# An antibody Fv against a Prochlorococcus thioredoxin family protein

The binder covered a largely polar surface on a thioredoxin family protein from Prochlorococcus: an exposed helix, the strand beside it and the acidic start of another helix. Nothing was tested at the bench, and all structures and binding effects here were model predictions.

Target sequence: MNSEVLILYSRKGCCLCQTLEKKLSRICLDNLNPSIELTIVDIDSKTVSLDIQMKYTNEVPVIVLDSTRLLKKIELPRVSPRLKEDMLLSWIQKNLNILYKKV

Starting Fv: VH: EVKLVESEGGLVQPGSSMKFSCTASGFTFSHRWMAWVRQVPGKGLEWVANIYPSGSLIDYLDSLKSRFIISRDNAKNILYLQMSSLKSEDTATYYCARSKQFRGLGYWGQGTTLTVSS VL: DIVMTQSQKFMSTSVGDRVSVTCKASQNIDDDLAWYQQKPGQSPKALIYSASRRYSGVPDRFTGSGSGTDFTLTINNVQSEDLAYFCQQLSSDSYTFGGGTKLEIK

Predicted starting complex, target first:
Amino acid sequence: MNSEVLILYSRKGCCLCQTLEKKLSRICLDNLNPSIELTIVDIDSKTVSLDIQMKYTNEVPVIVLDSTRLLKKIELPRVSPRLKEDMLLSWIQKNLNILYKKV
Amino acid sequence: EVKLVESEGGLVQPGSSMKFSCTASGFTFSHRWMAWVRQVPGKGLEWVANIYPSGSLIDYLDSLKSRFIISRDNAKNILYLQMSSLKSEDTATYYCARSKQFRGLGYWGQGTTLTVSS
Amino acid sequence: DIVMTQSQKFMSTSVGDRVSVTCKASQNIDDDLAWYQQKPGQSPKALIYSASRRYSGVPDRFTGSGSGTDFTLTINNVQSEDLAYFCQQLSSDSYTFGGGTKLEIK
């Protein structure tokens, strides 16, 4: 499968997190360049490192690109959960273009 | 190859419960939202429910939400539909489905038949 | 839930004909509509997304049109395996289907 992953750090009961989960799961991330897989991570899960929990616990929702091609995890700018799905897809592509820039 | 395989159907009495499973392969199950859709013999398709990657976010057809429970096991790649207080109108073929581009349901199981009859 | 109405439940037609299948939404759904085909004994197949865009591998004899509340799937050169067509709204959180239109091929 795709090794480029978009992580949504989320929390149970977070309305803004739920809105983003629905929108991100509905848009066609396969059409992005590079193509991206989506993972939802509960910030309060035992599998999340203490550093990440302390960094994001009051910041969710947070979108992070976990890239094996760039060998790093990159936090994306905050995005309005009210952004329509087509605009959200475009916004993600713009951020990817910046991060994977070859020029 | 994306593959969706529903569990065996059955004949049950009104008021009974039934649980279907759908085993997924050929994609990263935990990253995708999934759906159940049913079809009464000789009639149309009826969307039943969506479940999102986390498993905690769910949408139901309003008329079914009191009796039907969708769930998923992301570790085992299984989608479930628990149906209770079954009625004769619940007689249908039930399909497990996954989205394709722009939210259309592009991947479907072969379907599994529930018959509710006295 | 948004109600999707396909007013023609059955349509008589012949191989080679051009037919139009209609679908009406109970409220504005912009272009958030998909069309599906179902052949006898098979699972549904997605044809159209975003009201007018064909999925890869779908022949150009299938054309989707409309926006808002009124939508049409036009099928040119009807074939003997063309049996049932369903619309589905994708605008709300409830992804409801129309009741379907079955072609009766003569």
């Amino acid at each position: 499968m795709n090794s480029e992953v978009l992580i949504l750090y989320s929390r149970k009961g977070c309305c803004l997190c739920q809105t983003l989960e629905k929108k991100l799961s509905r848009i066609c991330l396969d059409n992005l360049n590079p193509s991206i897989e989506l993972t939802i991570v509960d910030i309060d899960s035992k599998t999340v490192s203490l550093d990440i929990q302390m960094k994001y616990t009051n910041e969710v929702p947070v979108i992070v690109l976990d890239s094996t091609r760039l060998l790093k995890k990159i936090e994306l700018p905050r995005v309005s959960p009210r952004l329509k799905e087509d605009m959200l897809l475009s916004w993600i592509q713009k951020n990817l273009n910046i991060l994977y820039k070859k020029v | 190859e994306v593959k969706l395989v529903e569990s065996e159907g059955g004949l049950v009495q009104p008021g009974s419960s039934m649980k279907f499973s759908c085993t997924a392969s050929g994609f990263t199950f935990s990253h995708r939202w999934m759906a159940w859709v049913r079809q009464v013999p000789g009639k149309g398709l009826e969307w039943v429910a969506n479940i999102y990657p986390s498993g905690s976010l769910i949408d139901y057809l309003d008329s079914l939400k009191s009796r039907f429970i969708i769930s998923r096991d992301n570790a085992k790649n299984i989608l479930y539909l628990q149906m209770s207080s079954l009625k004769s109108e619940d007689t249908a073929t039930y399909y497990c489905a996954r989205s394709k581009q722009f939210r259309g349901l592009g991947y479907w199981g072969q379907g599994t038949t529930l018959t509710v009859s006295s | 839930d948004i109600v999707m109405t396909q007013s023609q439940k059955f349509m008589s037609t012949s191989v080679g004909d051009r037919v139009s299948v209609t679908c009406k939404a109970s409220q504005n759904i912009d272009d958030d509509l998909a069309w599906y085909q179902q052949k006898p004994g098979q699972s549904p197949k997605a044809l159209i997304y975003s009201a007018s865009r064909r999925y890869s591998g779908v022949p150009d004899r299938f054309t989707g049109s409309g926006s808002g509340t009124d939508f049409t799937l036009t099928i040119n050169n009807v074939q003997s395996e063309d049996l049932a067509y369903f619309c589905q709204q994708l605008s709300s959180d409830s992804y409801t289907f129309g009741g379907g239109t079955k072609l009766e091929i003569k």

Residues were numbered sequentially along each chain, without an antibody numbering scheme. Each step was compared with the baseline, the best design up to that point.

## Charged contacts of the heavy chain

The first step put tryptophan in place of heavy-chain Arg103, in CDR-H3. Judged against the baseline, the variant's predicted hold on the target was far looser. Arginine had lain against target Arg26 and formed a salt bridge with Glu85, whereas tryptophan gave no reliable pose. Losing that charge pair was a plausible cause.

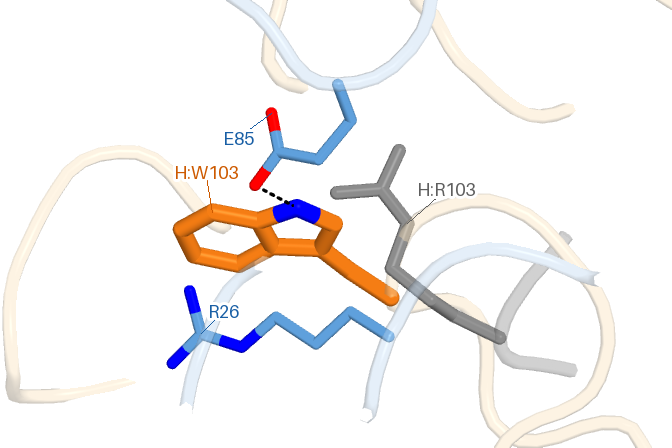
Tryptophan in place of heavy-chain Arg103 near target Arg26 and Glu85, with the old side chain gray, the new one orange and target residues blue. Each close-up shows one of several predicted models, with close polar atoms joined by dashes; the text counts only contacts that most of the models share.

With tyrosine in place of heavy-chain Asp59, in CDR-H2, the variant was predicted to bind much more weakly than the baseline. The aspartate had paired with target Lys22, a salt bridge that neutral tyrosine could not reproduce. The complex could no longer be placed with confidence.

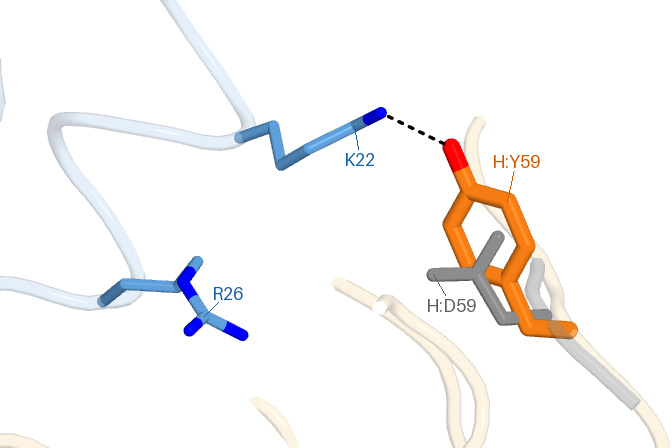
Tyrosine in place of heavy-chain Asp59, beside target Lys22 and Arg26.

## CDR-H2 and the neighbouring loops

When threonine went in place of heavy-chain Leu57, modelled binding got far worse. Leucine had rested on target Gln18, Glu21 and Lys22, polar residues whose carbon stems can support a nonpolar partner. Threonine yielded no dependable pose, perhaps because it was too short to cover them.

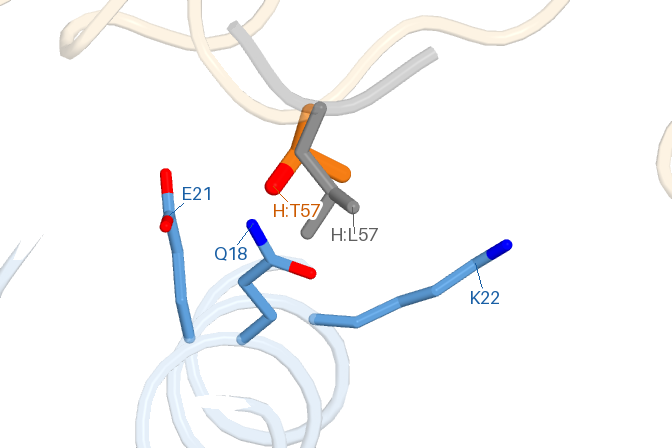
Threonine in place of heavy-chain Leu57, with target Gln18, Glu21 and Lys22.

Predicted affinity after putting phenylalanine in place of heavy-chain Leu57 was greatly reduced. Leucine's fit against the same three target residues again gave way to an uncertain pose. Nonpolar character alone apparently did not suffice.

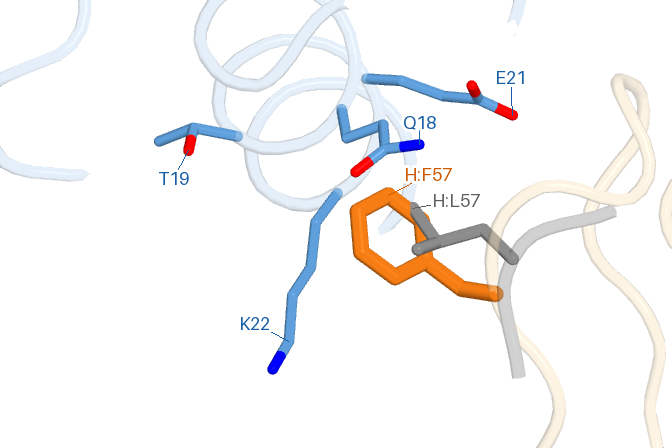
Phenylalanine in place of heavy-chain Leu57, with target Gln18, Thr19, Glu21 and Lys22.

Glycine in place of heavy-chain Lys100, in CDR-H3, boosted predicted binding, and the variant became the baseline. Neither residue touched the target consistently, so contacts did not explain the gain. Glycine may have let the loop adopt a more suitable shape.

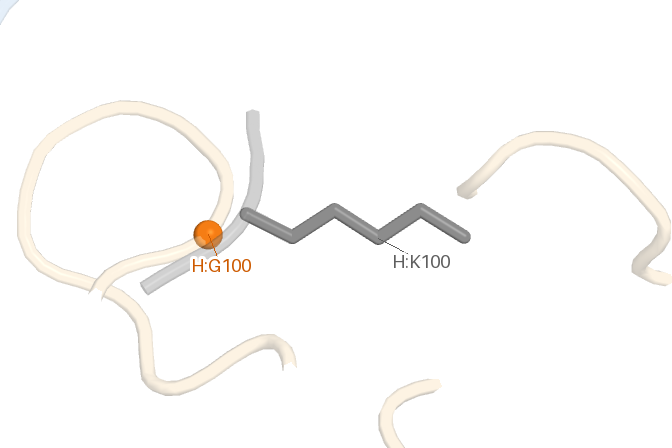
Glycine in place of heavy-chain Lys100, with no target residue near enough to draw.

With glutamine in place of heavy-chain Leu57, the computed hold was far looser than the new baseline's. Leucine's packing on target Gln18, Glu21 and Lys22 was replaced by no trustworthy arrangement. Smaller, larger and more polar side chains had all fared badly, suggesting that both leucine's shape and its nonpolar surface mattered.

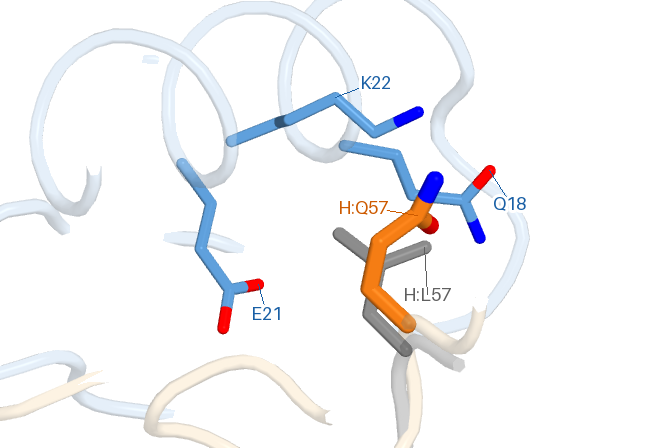
Glutamine in place of heavy-chain Leu57, with target Gln18, Glu21 and Lys22.

The next step combined tryptophan in place of heavy-chain Tyr52 with valine in place of light-chain Asp93, and the variant was expected to bind much more weakly. Tyrosine had leaned on target Lys22 and hydrogen-bonded to Arg26, while the CDR-L3 aspartate had formed salt bridges with both. No convincing pose emerged. Both swaps altered partners of this basic patch, so neither could be blamed alone.

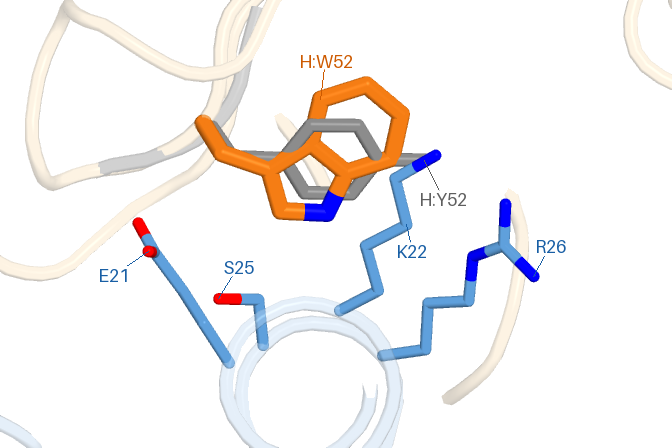
Tryptophan in place of heavy-chain Tyr52, with target Glu21, Lys22, Ser25 and Arg26.

With threonine in place of heavy-chain Ile58, predicted binding stayed about where it was, and the baseline stood. Although flanked by two contact residues, this position made no lasting contact with the target before or after, which probably explained its tolerance.

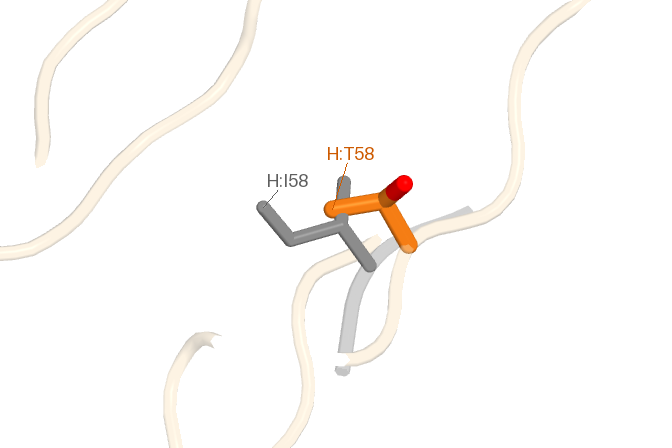
Threonine in place of heavy-chain Ile58, with no target residue close enough to show.

## CDR-H1 and the target's strand

Modelled affinity after putting glutamine in place of heavy-chain His31 was essentially unchanged, and the swap was not kept. Histidine had hydrogen-bonded to target Glu37 and Thr39 and packed against Glu37 and Leu38. Glutamine kept the packing but bonded to the Leu38 backbone instead, while heavy-chain Arg32 lost a salt bridge to Glu37. The exchanges seemed to balance.

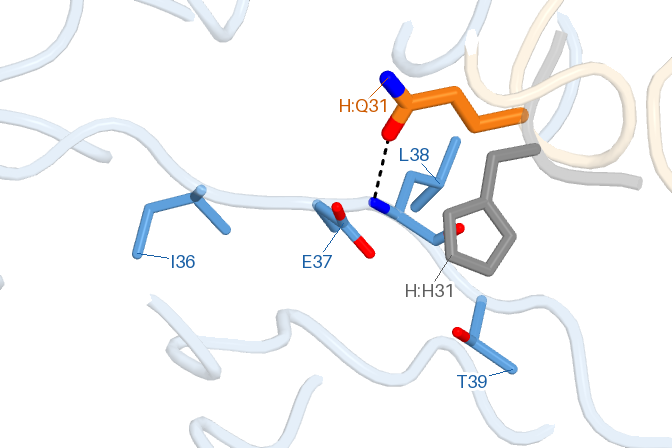
Glutamine in place of heavy-chain His31, with target Ile36, Glu37, Leu38 and Thr39.

Asparagine in place of heavy-chain His31 greatly boosted predicted binding and became the baseline. It traded histidine's contacts for hydrogen bonds to the backbone of target Ile36 and Leu38, plus packing on Leu29. Heavy-chain Arg32 again lost its bridge to Glu37, but heavy-chain Thr28 and Ser30 picked up that target residue, and heavy-chain Tyr52 gained packing on Glu21. One carbon shorter than glutamine, asparagine probably set its amide at a better distance from the target's backbone.

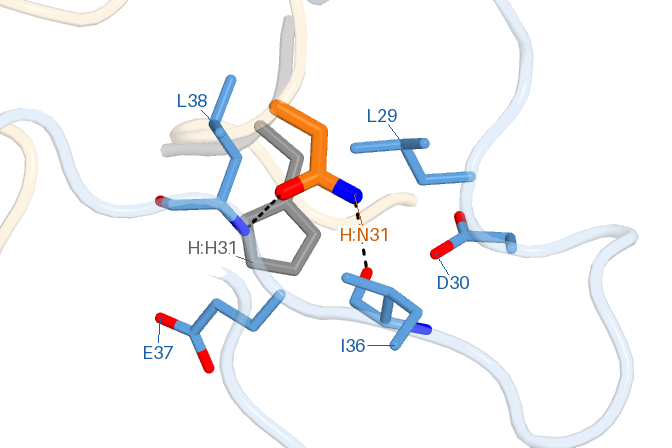
Asparagine in place of heavy-chain His31 near target Leu29, Asp30, Ile36, Glu37 and Leu38, with the old binder laid onto the new pose.

With serine in place of heavy-chain Thr28 and glutamate in place of light-chain Tyr95, the predicted hold was firmer than the baseline's, and both swaps were carried forward. Threonine had hydrogen-bonded to target Asp30 and packed against Glu37; serine reversed those roles. Heavy-chain Asn31 also gained packing on Leu38. The tyrosine had only grazed target Lys22 and Arg26, and glutamate made no stable contact, though its charge might have suited that patch from a distance. The credit could not be divided.

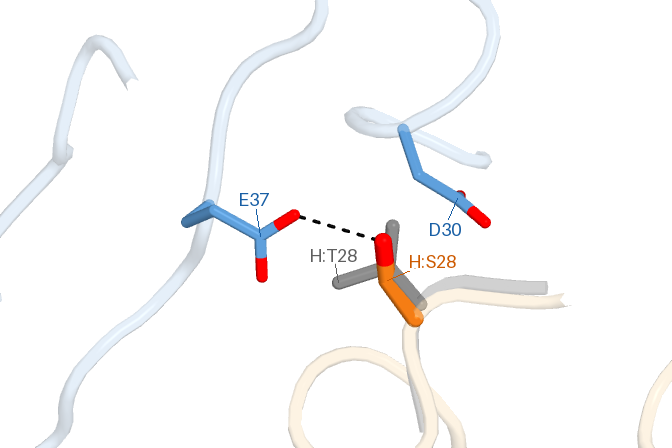
Serine in place of heavy-chain Thr28, with target Asp30 and Glu37.

## The target's helices and their margins

A variant with phenylalanine in place of heavy-chain Trp33 and glutamine in place of heavy-chain Arg103 was predicted to bind far more weakly than the baseline. Phenylalanine preserved the packing on target Ser25 and Arg26 and added a backbone hydrogen bond to Ser25. Glutamine merely brushed target Glu85, giving up arginine's salt bridge. Heavy-chain Arg32 also lost its bridge to Asp30, and heavy-chain Asn31 its bond to Ile36. New contacts with target Arg26 and Ile27 apparently did not compensate, though neither swap was tested alone.

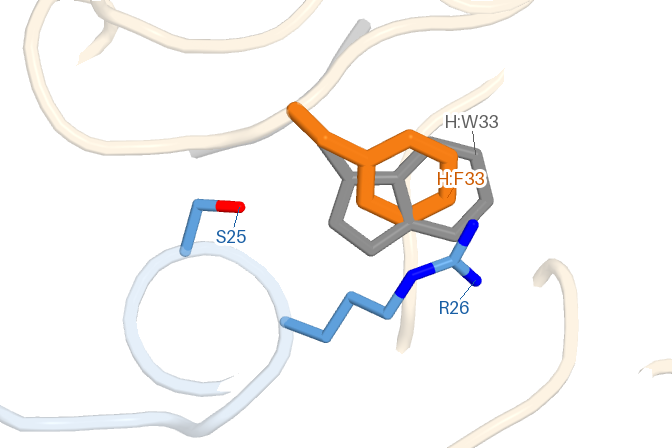
Phenylalanine in place of heavy-chain Trp33, with target Ser25 and Arg26.

When threonine went in place of heavy-chain Tyr52, computed binding got much worse. The ring had covered target Glu21 and Lys22, and without it no secure pose was found. Threonine probably lacked the reach to span those side chains.

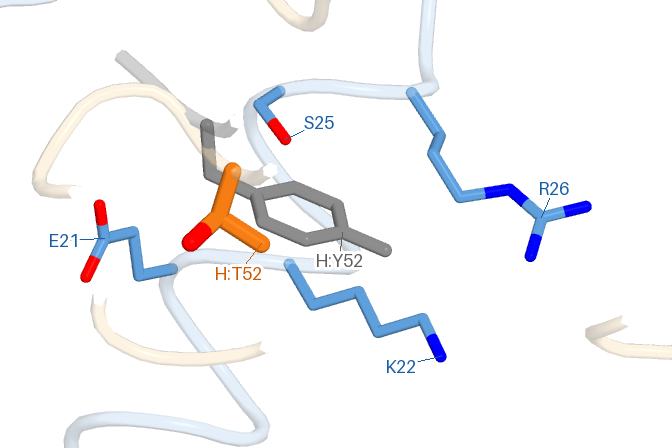
Threonine in place of heavy-chain Tyr52, with target Glu21, Lys22, Ser25 and Arg26.

Predicted affinity after putting asparagine in place of heavy-chain Ser54 and tryptophan in place of heavy-chain Phe102 was sharply reduced. Asparagine kept serine's backbone hydrogen bond to target Glu21, but lost the side-chain bond and the packing on Ile40. Phenylalanine had nestled against target Ile27, Glu85 and Asp86, its backbone bonded to that of Arg26; tryptophan touched Asp86 and Leu89 instead. CDR-H2 gained contacts with Arg26 while CDR-H1 lost several of its own. Either larger residue might have shifted the binder.

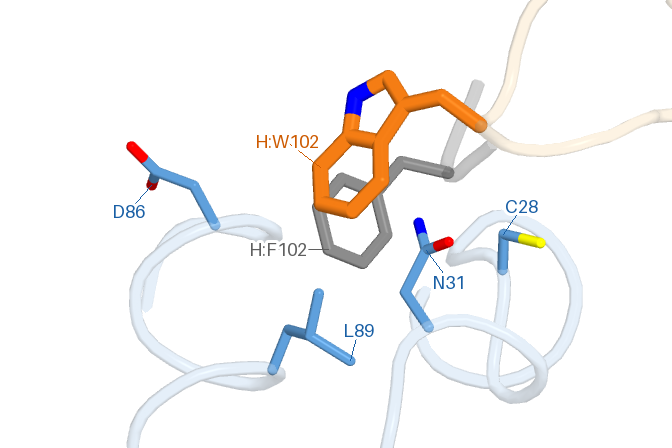
Tryptophan in place of heavy-chain Phe102 near target Cys28, Asn31, Asp86 and Leu89, with the old binder laid onto the new pose.

Leucine in place of heavy-chain Phe27 reduced predicted binding. Phenylalanine had scarcely reached target Asp30, and leucine had no regular contact. Yet heavy-chain Ser28, Asn31 and Arg32 lost contacts with target Asp30, Ile36 and Cys28 respectively, although Arg32 gained a bond to the Ile27 backbone. The ring may have supported the shape of CDR-H1.

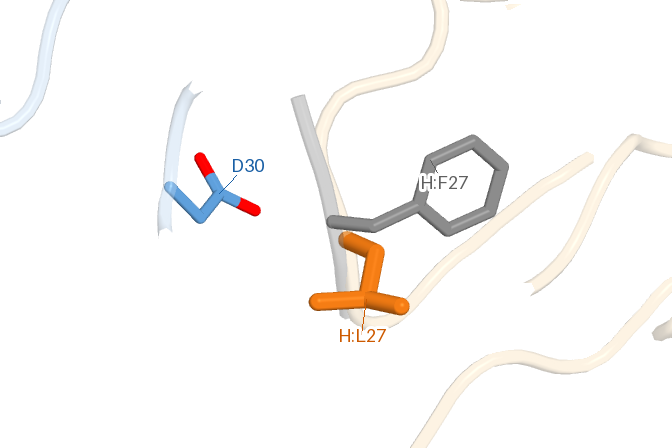
Leucine in place of heavy-chain Phe27, near target Asp30.

With tyrosine in place of heavy-chain Arg103, the modelled hold was far looser than the baseline's. Tyrosine lay against target Glu85 but lost the salt bridge and the packing on Arg26, and heavy-chain Ser28 came away from Asp30. Every variant lacking this arginine had fared badly, suggesting that its contacts outweighed any repulsion from target Arg26.

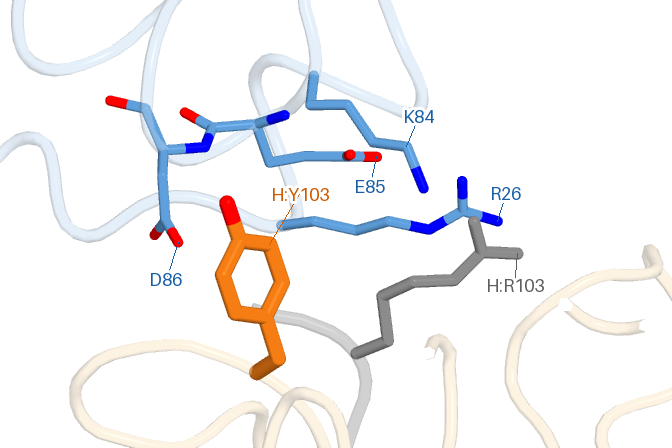
Tyrosine in place of heavy-chain Arg103, with target Arg26, Lys84, Glu85 and Asp86.

## The interface as a whole

The best design carried heavy-chain Ser28, Asn31 and Gly100 with light-chain Glu95. It was predicted to bind far better than the starting Fv, with a confidently modelled interface.

Final Fv: VH: EVKLVESEGGLVQPGSSMKFSCTASGFSFSNRWMAWVRQVPGKGLEWVANIYPSGSLIDYLDSLKSRFIISRDNAKNILYLQMSSLKSEDTATYYCARSGQFRGLGYWGQGTTLTVSS VL: DIVMTQSQKFMSTSVGDRVSVTCKASQNIDDDLAWYQQKPGQSPKALIYSASRRYSGVPDRFTGSGSGTDFTLTINNVQSEDLAYFCQQLSSDSETFGGGTKLEIK

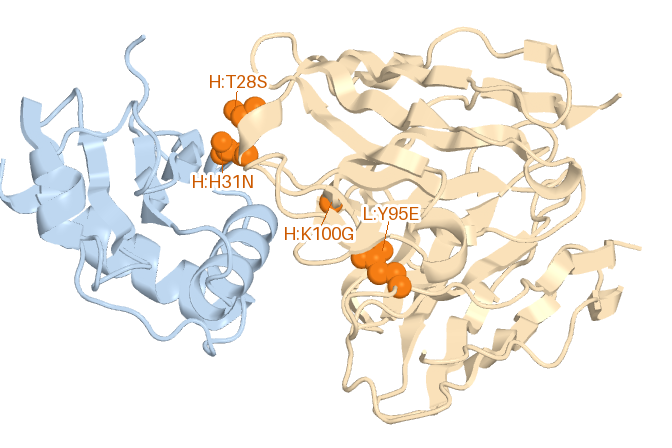
The final complex, with the target pale blue, the binder pale orange and side chains that differ from the start as orange spheres.

The predictions favored complementary charges around the site: heavy-chain Arg103 for target Glu85, heavy-chain Arg32 for Asp30, and heavy-chain Asp59 and light-chain Asp93 for Lys22. Along the exposed helix they favored heavy-chain Leu57 and Tyr52 over target Glu21 and Lys22, with heavy-chain Trp33 on Ser25 and Arg26. At the strand, they preferred a short amide at heavy-chain position 31 to bond with the target's backbone.

Away from direct contact, the predictions favored glycine at heavy-chain position 100 and phenylalanine at 27. Heavy-chain Ser28, Arg32, Trp33, Ser54 and Phe102 and light-chain Asp93 and Glu95 belonged to the preferred design, but were never tested singly. The changes to avoid were neutral replacements at heavy-chain 59 or 103, altering the size or polarity of heavy-chain Leu57, and trading heavy-chain Tyr52 for a short side chain.